# Nanobody variants against a RelE/ParE family toxin

The target is a type II toxin-antitoxin system RelE/ParE family toxin from Phenylobacterium sp.

Target sequence: MKVIWASSARDDVNSIVLHIAEDNVDAALRMGDRIESAVGRLDSISLRTRRGRVDGTRELVVTGTPYVVVLAITDDVVGVVRVLHGAQAWPPQGS

Starting nanobody, numbered sequentially along the chain: QVQLQESGGGLVQAGGSLRLSCAASGGTSNILRMAWFRQAPGKAREFAAGITIKKGKTDYEDSVKGRFTISRDNAKNTMYLQMNSLKPEDTAVYYCAAIVASPSSSTGLVRMEAYWGKGTQVTVSS

Backbone model:
């Protein structure tokens, strides 16, 4: 399966990494690597996701971090939609 | 590209003081951290002091802690290293380094790259 990062998910990760880097650049690098690696391992271990809060999505908890990756999985593609802090509201409230 | 220019190196007697400067130019808005490294003859380059740009958080290698002070002037994009109580063991070429954030061409995720100055010689005589 191919992993594709939506622009929203790239923005989420980049915001996380840049925020951590304000205090500790090495920690920021390690966190970025952990998130990317957790997603990259999905090709090998599909049991690490759960049904997402939004219909048609799955969620991956990044072990040892407060972050959750929101996934949209189709036939041959794993789409990375968002990367959220576990305390963040999801989905966004429209009504 | 970020360009780094060191200055302030020279010859000083043991117990003396020296202030190094590193001026950054080019895409400086993406610099996350600046640091000083040093390399004594025949030795590996080693970290001496670093500072994060937004919060100004500093860190030091143990052998310089209490003697060296890193600081930054935000308006001038210039980092300083105040070196006090200098010892002959501090003799080295001092390099300015900047860690810069840029998006990866393949993923668009942030990657971090190091940029280096040409170095400035510090010689501490006994």
């Amino acid at each position: 399966m191919k992993v594709i990062w939506a622009s929203s998910a790239r923005d989420d990760v980049n915001s996380i990494v840049l925020h951590i880097a304000e205090d500790n650049v090495d920690a920021a690098l390690r966190m970025g690597d952990r998130i990317e690696s957790a997603v990259g391992r999905l090709d090998s271990i599909s049991l690490r996701t759960r049904r997402g809060r939004v219909d048609g999505t799955r969620e991956l908890v990044v072990t040892g971090t407060p972050y959750v990756v929101v996934l949209a999985i189709t036939d041959d593609v794993v789409g990375v939609v968002r990367v959220l802090h576990g305390a963040q509201a999801w989905p966004p409230q429209g009504s | 590209q970020v360009q780094l220019q060191e200055s302030g190196g020279g010859l000083v007697q043991a117990g003396g003081s020296l202030r190094l400067s590193c001026a950054a130019s080019g895409g400086t808005s993406n610099i996350l951290r600046m640091a000083w490294f040093r390399q004594a003859p025949g030795k590996a380059r080693e970290f001496a002091a670093g500072i994060t740009i937004k919060k100004g958080k500093t860190d030091y290698e143990d052998s310089v802690k209490g003697r060296f002070t890193i600081s930054r002037d935000n308006a001038k994009n210039t980092m300083y290293l105040q070196m006090n109580s200098l010892k002959p063991e501090d003799t080295a070429v001092y390099y300015c380094a900047a860690i810069v954030a840029s998006p990866s061409s393949s993923t668009g995720l942030v990657r971090m790259e190091a940029y280096w100055g040409k170095g400035t010689q510090v010689t501490v005589s006994s």

All structures and binding changes here come from computer predictions for each variant, not from measurements.

## Variant 1: valine 110 to serine

The starting binder is the first template. It has no reliably modeled position on the target, so the contacts of its CDR3 residue Val110 are unknown. Modeling suggests that, on changing valine 110 to serine, the binder loses affinity. Its placement stays uncertain, leaving no contacts to explain the loss, and Val110 stays.

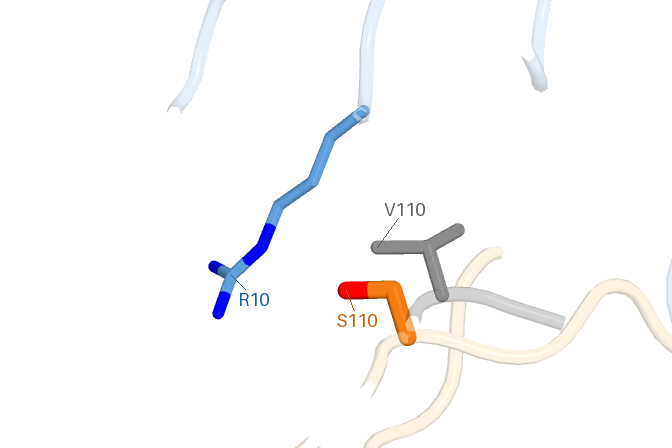
Valine 110 to serine near target Arg10, with the old binder laid onto the new pose, the old side chain gray, the new one orange and target residues blue. The close-ups each come from a single predicted structure, whose polar contacts are dashed; the text counts only contacts that most of the models share.

## Variant 2: arginine 33 to aspartate

Binder Arg33, in CDR1, also has no known partners. In the model, reversing its charge with aspartate makes the binder less sticky toward the target. No dependable pose emerges to show why, and the replacement is dropped.

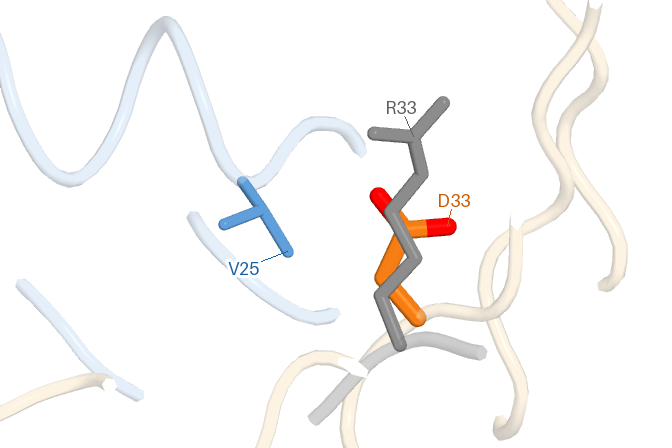
Arginine 33 to aspartate, with target Val25.

## Variant 3: leucine 109 to histidine

The contacts of binder Leu109, in CDR3, are likewise unresolved. Versus the template, the histidine variant is predicted to be the weaker binder. It too cannot be placed reliably, though a more polar side chain may suit this position poorly. Leu109 stays.

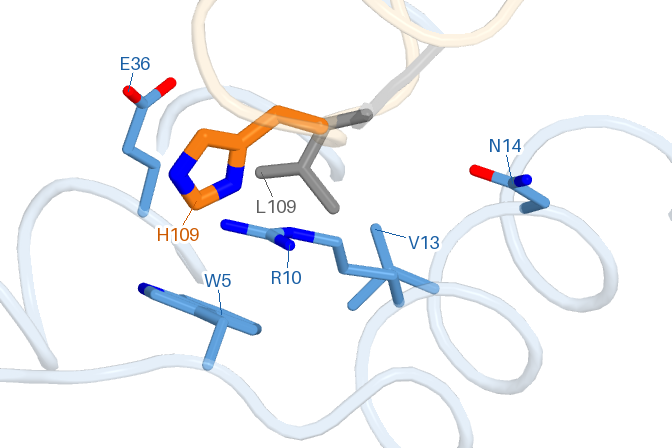
Leucine 109 to histidine, with target Trp5, Arg10, Val13, Asn14 and Glu36.

## Variant 4: lysine 54 to arginine

Binder Lys54, in CDR2, has no assignable contacts yet. The binder bearing arginine here is expected to stick about as well as the template. The pose remains unsettled, and keeping the positive charge may explain the similar result. Lys54 stays.

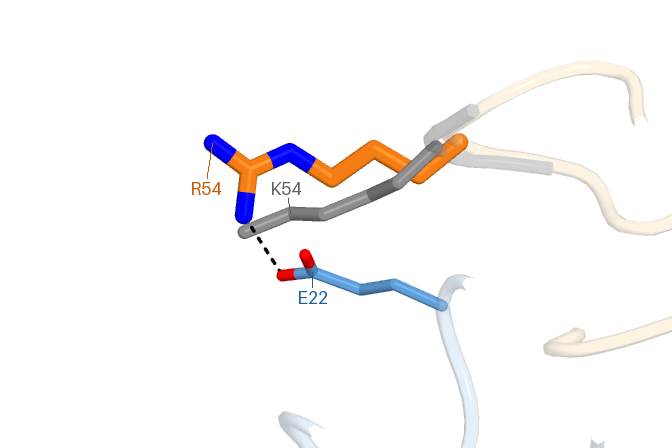
Lysine 54 to arginine, with target Glu22.

## Variant 5: valine 110 to tyrosine

Binder Val110, still without known neighbors, becomes a large aromatic residue. Modeling suggests that the binder gains affinity. A credible pose now appears, with Tyr110 resting against target Asn14 and Leu18 and making a backbone hydrogen bond to Asn14. The ring probably offers this helix nonpolar surface that serine could not. This variant becomes the template.

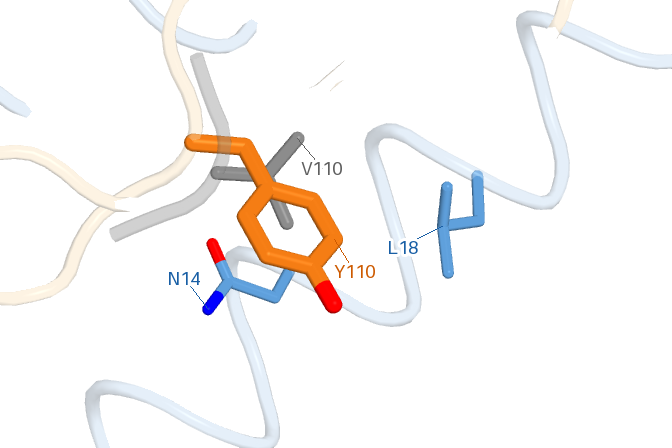
Valine 110 to tyrosine, with target Asn14 and Leu18.

## Variant 6: isoleucine 99 to arginine

Binder Ile99, in CDR3, lies against target Val25. In the model, arginine here makes the binder stickier. Arg99 keeps the Val25 contact and adds a salt bridge to target Asp26, while binder Met112 also meets Val25. Arginine likely fits because its stem can cover a nonpolar residue while its tip reaches the neighboring acid. The replacement is carried forward.

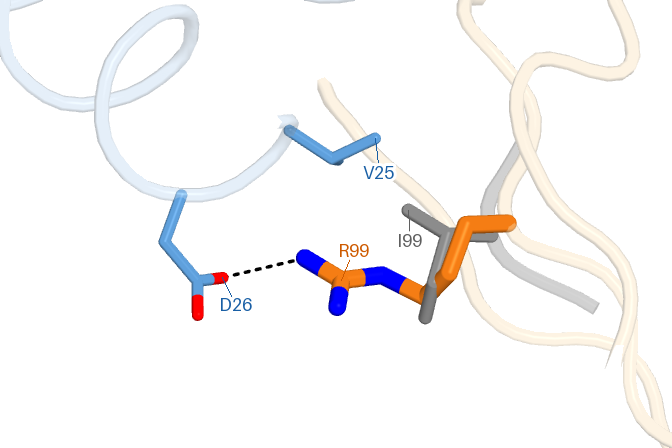
Isoleucine 99 to arginine, with target Val25 and Asp26.

## Variant 7: lysine 55 to glutamate, arginine 99 to leucine, threonine 107 to serine, leucine 109 to glycine

Binder Lys55, in CDR2, contacts target Glu22 and forms a salt bridge with Asp23, while Arg99 engages Val25 and Asp26. Leu109 sits against target Trp5, Arg10, Val13 and Glu36, a patch that Thr107 only grazes. Versus the template, this variant is predicted to be a much weaker binder.

It has no dependable pose. Removing both salt-bridging residues, putting an acid beside acids and deleting the leucine side chain could each contribute. The template stands.

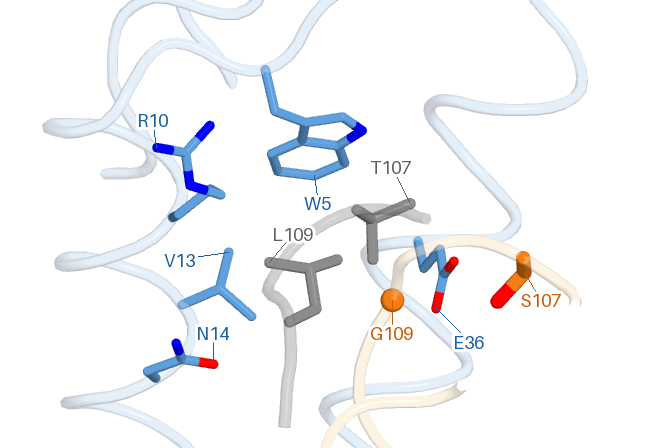
Leucine 109 to glycine and threonine 107 to serine, laid onto the template's pose, with target Trp5, Arg10, Val13, Asn14 and Glu36.

## Variant 8: leucine 32 to tyrosine, leucine 109 to phenylalanine, tyrosine 110 to valine, methionine 112 to phenylalanine

Binder Leu32, in CDR1, touches target Leu18, and Leu109 occupies the patch around Trp5. Tyr110 meets target Asn14 and Leu18, and Met112 meets Val25 and Leu29. The binder bearing these replacements is expected to stick better than the template.

Tyr32 extends to target Ala21 and Glu22, and Phe109 keeps leucine's partners. Val110 retains tyrosine's contacts, including the backbone hydrogen bond, and adds Val17. Phe112 adds Ala21, and binder Thr52 now touches target Asp23. Broader coverage of the helical surface plausibly helps, though this variant cannot apportion the credit. All four replacements enter the template, returning position 110 to its starting residue.

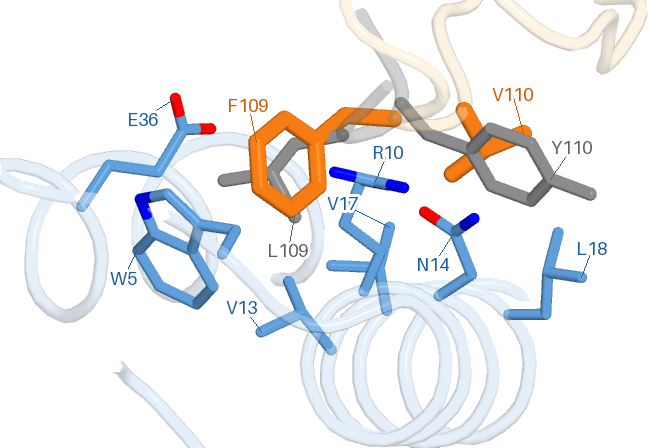
Leucine 109 to phenylalanine and tyrosine 110 to valine, with target Trp5, Arg10, Val13, Asn14, Val17, Leu18 and Glu36.

## Variant 9: lysine 57 to tyrosine

Binder Lys57, in CDR2, only brushes target Asp23. Modeling suggests that, with tyrosine here, the binder loses a great deal of affinity. It can no longer be placed reliably. So slight a contact does not explain this, although lost charge near an acidic patch or added bulk might. Lys57 stays.

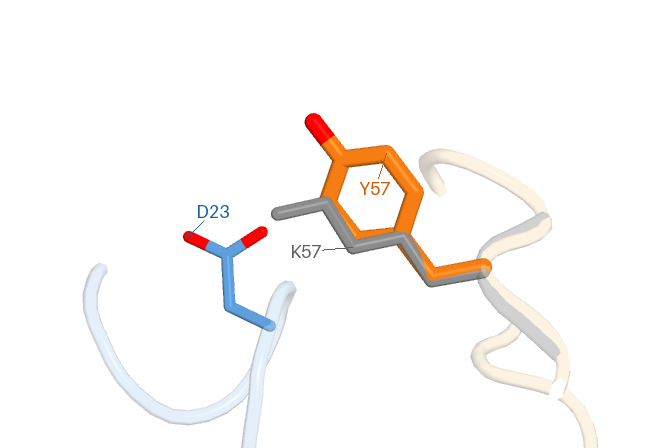
Lysine 57 to tyrosine, laid onto the template's pose, with target Asp23.

## Variant 10: valine 110 to threonine

Binder Val110 nestles against target Asn14, Val17 and Leu18, with a backbone hydrogen bond to Asn14. In the model, threonine makes the binder far less sticky, and the pose becomes uncertain. Threonine has nearly valine's shape but trades a methyl for a hydroxyl. Together with the serine and tyrosine results, this suggests that the site needs nonpolar surface more than an exact size. Val110 stays.

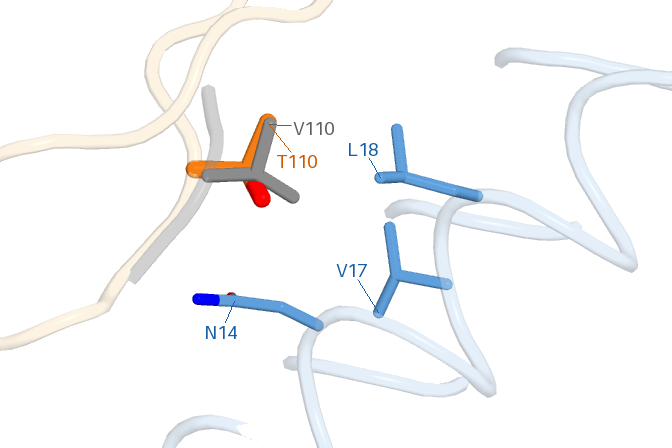
Valine 110 to threonine, laid onto the template's pose, with target Asn14, Val17 and Leu18.

## Variant 11: tyrosine 32 to isoleucine, threonine 107 to glutamate, phenylalanine 109 to tyrosine, phenylalanine 112 to proline

Binder Tyr32 covers target Leu18, Ala21 and Glu22, and Thr107 skims Arg10. Phe109 fills the Trp5 patch, and Phe112 spans Ala21, Val25 and Leu29. Versus the template, this variant is predicted to bind far more weakly.

The binder shifts. Ile32 keeps only Leu18, Pro112 keeps only Leu29, and Glu107 finds no stable partner. Tyr109 leaves Trp5 and Arg10 to lie against Val13, Val17 and Glu36. Binder Thr52 loses Asp23, Arg99 loses its salt bridge, and Gly108 loses a backbone hydrogen bond to Asn14. Reduced packing and a proline constraining CDR3 may together unseat the binder. None of these replacements is kept.

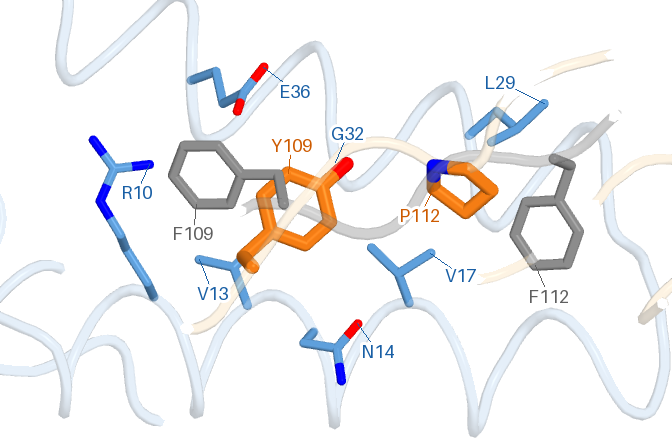
Phenylalanine 109 to tyrosine and phenylalanine 112 to proline, with target residues including Arg10, Val13, Val17, Leu29 and Glu36.

## Variant 12: lysine 55 to arginine, arginine 99 to isoleucine, glycine 108 to aspartate, phenylalanine 109 to threonine

Binder Lys55 and Arg99 pair with target Asp23 and Asp26, Gly108 bonds to Asn14, and Phe109 covers the Trp5 patch. The binder bearing these replacements is expected to stick much worse than the template.

Arg55 moves its salt bridge to Glu22, and Asp108 preserves the backbone bond. Ile99 keeps Val25 but cannot pair with Asp26, and Thr109 merely grazes Arg10, Asn14 and Glu36. The losses at 99 and 109 probably outweigh new contacts from binder Ser106 to target Ser7 and from Phe112 to Val17. The template stands.

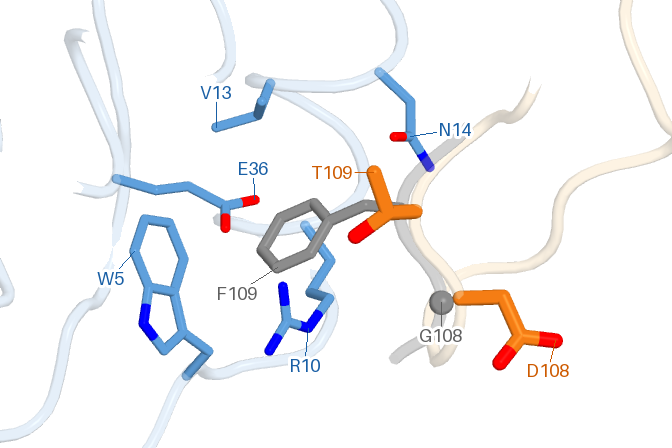
Phenylalanine 109 to threonine and glycine 108 to aspartate, with target Trp5, Arg10, Val13, Asn14 and Glu36.

## Variant 13: phenylalanine 109 to leucine

Binder Phe109 contacts target Trp5, Arg10, Val13 and Glu36. Modeling suggests that, on returning to leucine, the binder loses affinity. Leu109 keeps the other partners but no longer reaches Trp5. This isolates a benefit of phenylalanine, whose larger ring likely fills the patch more fully. Phe109 stays.

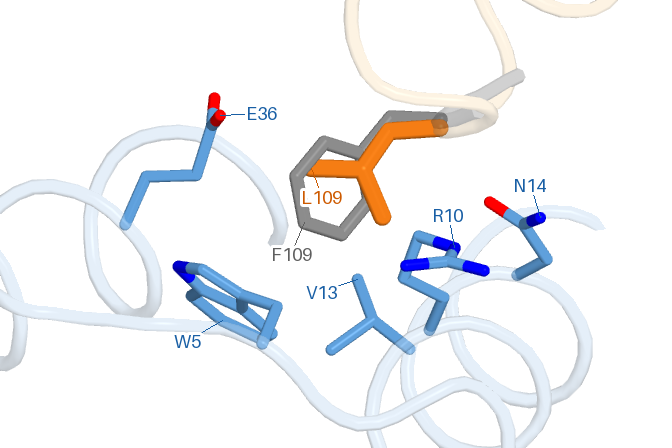
Phenylalanine 109 to leucine, with target Trp5, Arg10, Val13, Asn14 and Glu36.

## Variant 14: tyrosine 32 to leucine, lysine 55 to asparagine, lysine 57 to asparagine, arginine 99 to lysine

Binder Tyr32 spans target Leu18, Ala21 and Glu22. Lys55 pairs with Asp23, Lys57 brushes it, and Arg99 pairs with Asp26. In the model, these replacements make the binder far less sticky. No trustworthy pose remains. Neutralizing the lysines beside the acidic patch is a plausible cause, but the changes at 32 and 99 may matter too. All are discarded.

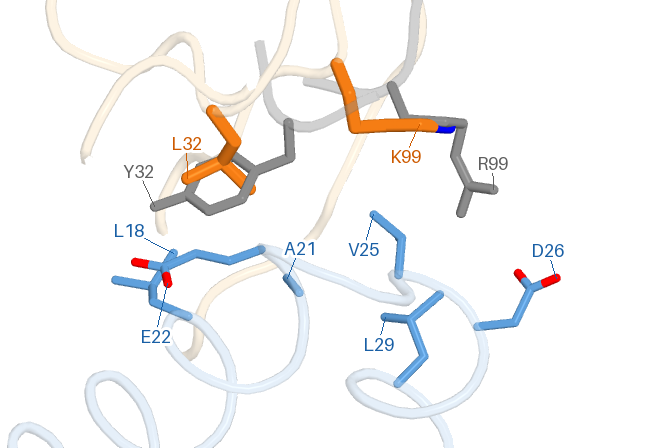
Tyrosine 32 to leucine and arginine 99 to lysine, with target Leu18, Ala21, Glu22, Val25, Asp26 and Leu29.

## Variant 15: arginine 33 to valine, arginine 99 to asparagine, alanine 101 to histidine, glycine 108 to tyrosine

Binder Arg33 and Ala101 lightly touch target Val25 and Leu18, respectively. Arg99 pairs with Asp26, and Gly108 bonds to Asn14. Versus the template, this variant is predicted to be much the weaker binder. Its placement is uncertain. Losing the salt bridge and crowding small CDR3 positions could both contribute, and the template stands.

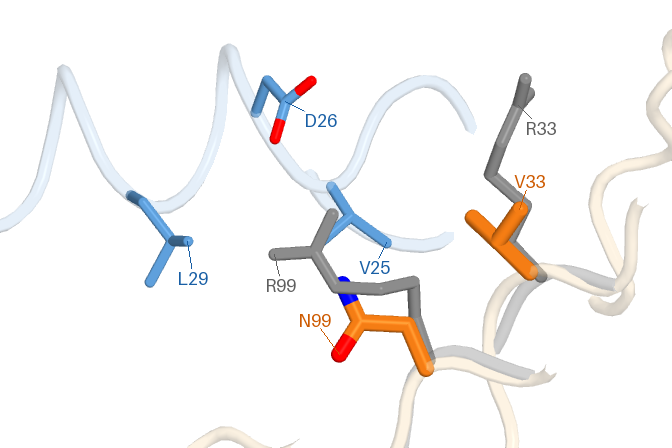
Arginine 99 to asparagine and arginine 33 to valine, laid onto the template's pose, with target Val25, Asp26 and Leu29.

## Variant 16: tyrosine 32 to arginine

Binder Tyr32 lies across target Leu18, Ala21 and Glu22. The binder bearing arginine here is expected to stick worse than the template. Arg32 only skims Leu18 and Val25 and makes no salt bridge with Glu22. Target Val17 also trades its contact with binder Val110 for one with Phe112. This spot seems to reward a broad ring over added charge, so Tyr32 stays.

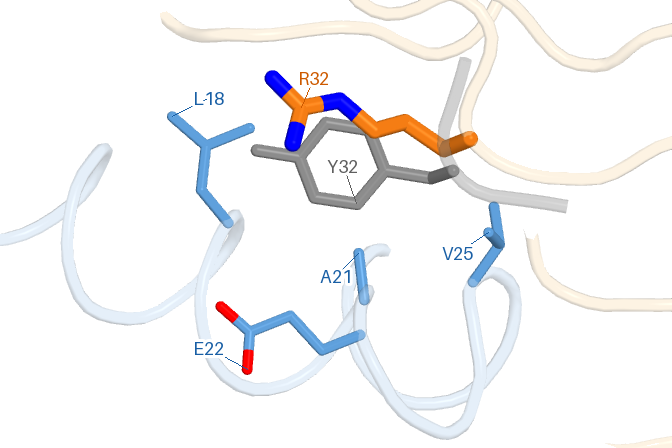
Tyrosine 32 to arginine, with target Leu18, Ala21, Glu22 and Val25.

## Variant 17: phenylalanine 112 to valine

Binder Phe112 covers target Ala21, Val25 and Leu29. Modeling suggests that, with valine here, the binder loses much of its affinity. The pose is no longer dependable. Valine is nonpolar but probably too short to span a surface that phenylalanine, and earlier methionine, could reach. Phe112 stays.

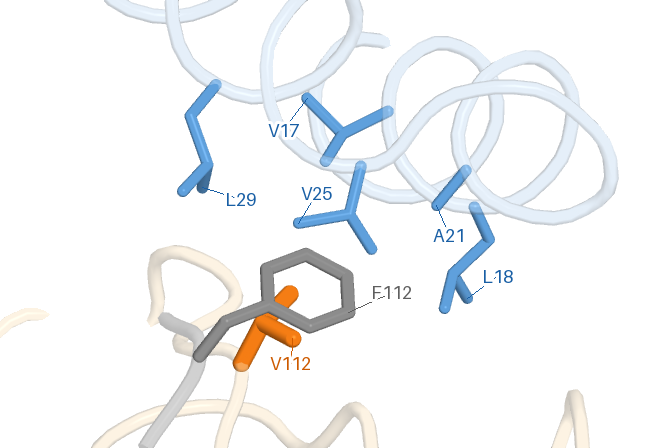
Phenylalanine 112 to valine, with target Val17, Leu18, Ala21, Val25 and Leu29.

## Variant 18: tyrosine 32 to arginine, lysine 55 to leucine, alanine 101 to lysine, phenylalanine 112 to tyrosine

Binder Tyr32 and Phe112 cover the target between Leu18 and Leu29, Lys55 pairs with Asp23, and Ala101 grazes Leu18. In the model, these replacements make the binder far less sticky, leaving it without a reliable pose. Arg32 is already unfavorable alone. Losing the Lys55 salt bridge and bringing polar groups to nonpolar surfaces may deepen the loss. The template stands.

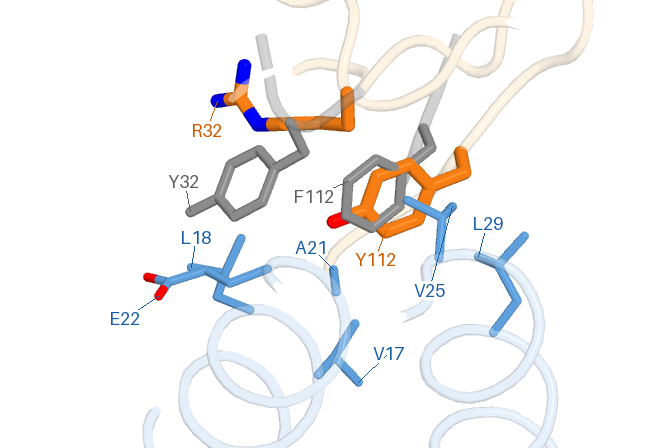
Phenylalanine 112 to tyrosine and tyrosine 32 to arginine, with target Val17, Leu18, Ala21, Glu22, Val25 and Leu29.

## What this target wants from a binder

Variant 8 is the best design overall, predicted to bind far better than the start, with moderate confidence in its interface. It differs from the start by leucine 32 to tyrosine, isoleucine 99 to arginine, leucine 109 to phenylalanine and methionine 112 to phenylalanine.

Final sequence: QVQLQESGGGLVQAGGSLRLSCAASGGTSNIYRMAWFRQAPGKAREFAAGITIKKGKTDYEDSVKGRFTISRDNAKNTMYLQMNSLKPEDTAVYYCAARVASPSSSTGFVRFEAYWGKGTQVTVSS

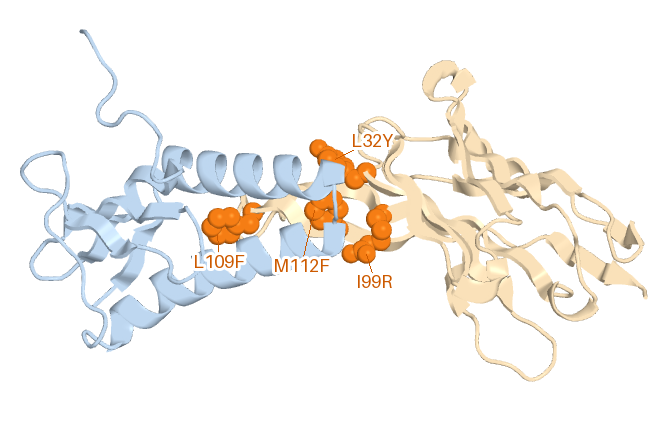
The final complex, with the target pale blue, the binder pale orange and side chains that differ from the start as orange spheres.

The predictions favor aromatic and nonpolar coverage of a largely helical target surface. Binder Phe109 suits the patch of Trp5, Arg10, Val13 and Glu36, Tyr32 suits Leu18, Ala21 and Glu22, and Phe112 suits Ala21, Val25 and Leu29. Position 110 needs nonpolar surface against target Leu18, and both it and Gly108 make backbone hydrogen bonds to Asn14.

They also favor positive side chains facing the target's acids. Binder Arg99 pairs with Asp26, Lys55 with Asp23, and Lys54 with Glu22, whose backbone also takes a hydrogen bond from binder Thr52.

The predictions argue against small polar residues at 110, smaller side chains at 109 or 112, and arginine at 32. They also warn against aspartate at 33 and tyrosine at 57, although the modeled contacts explain neither result.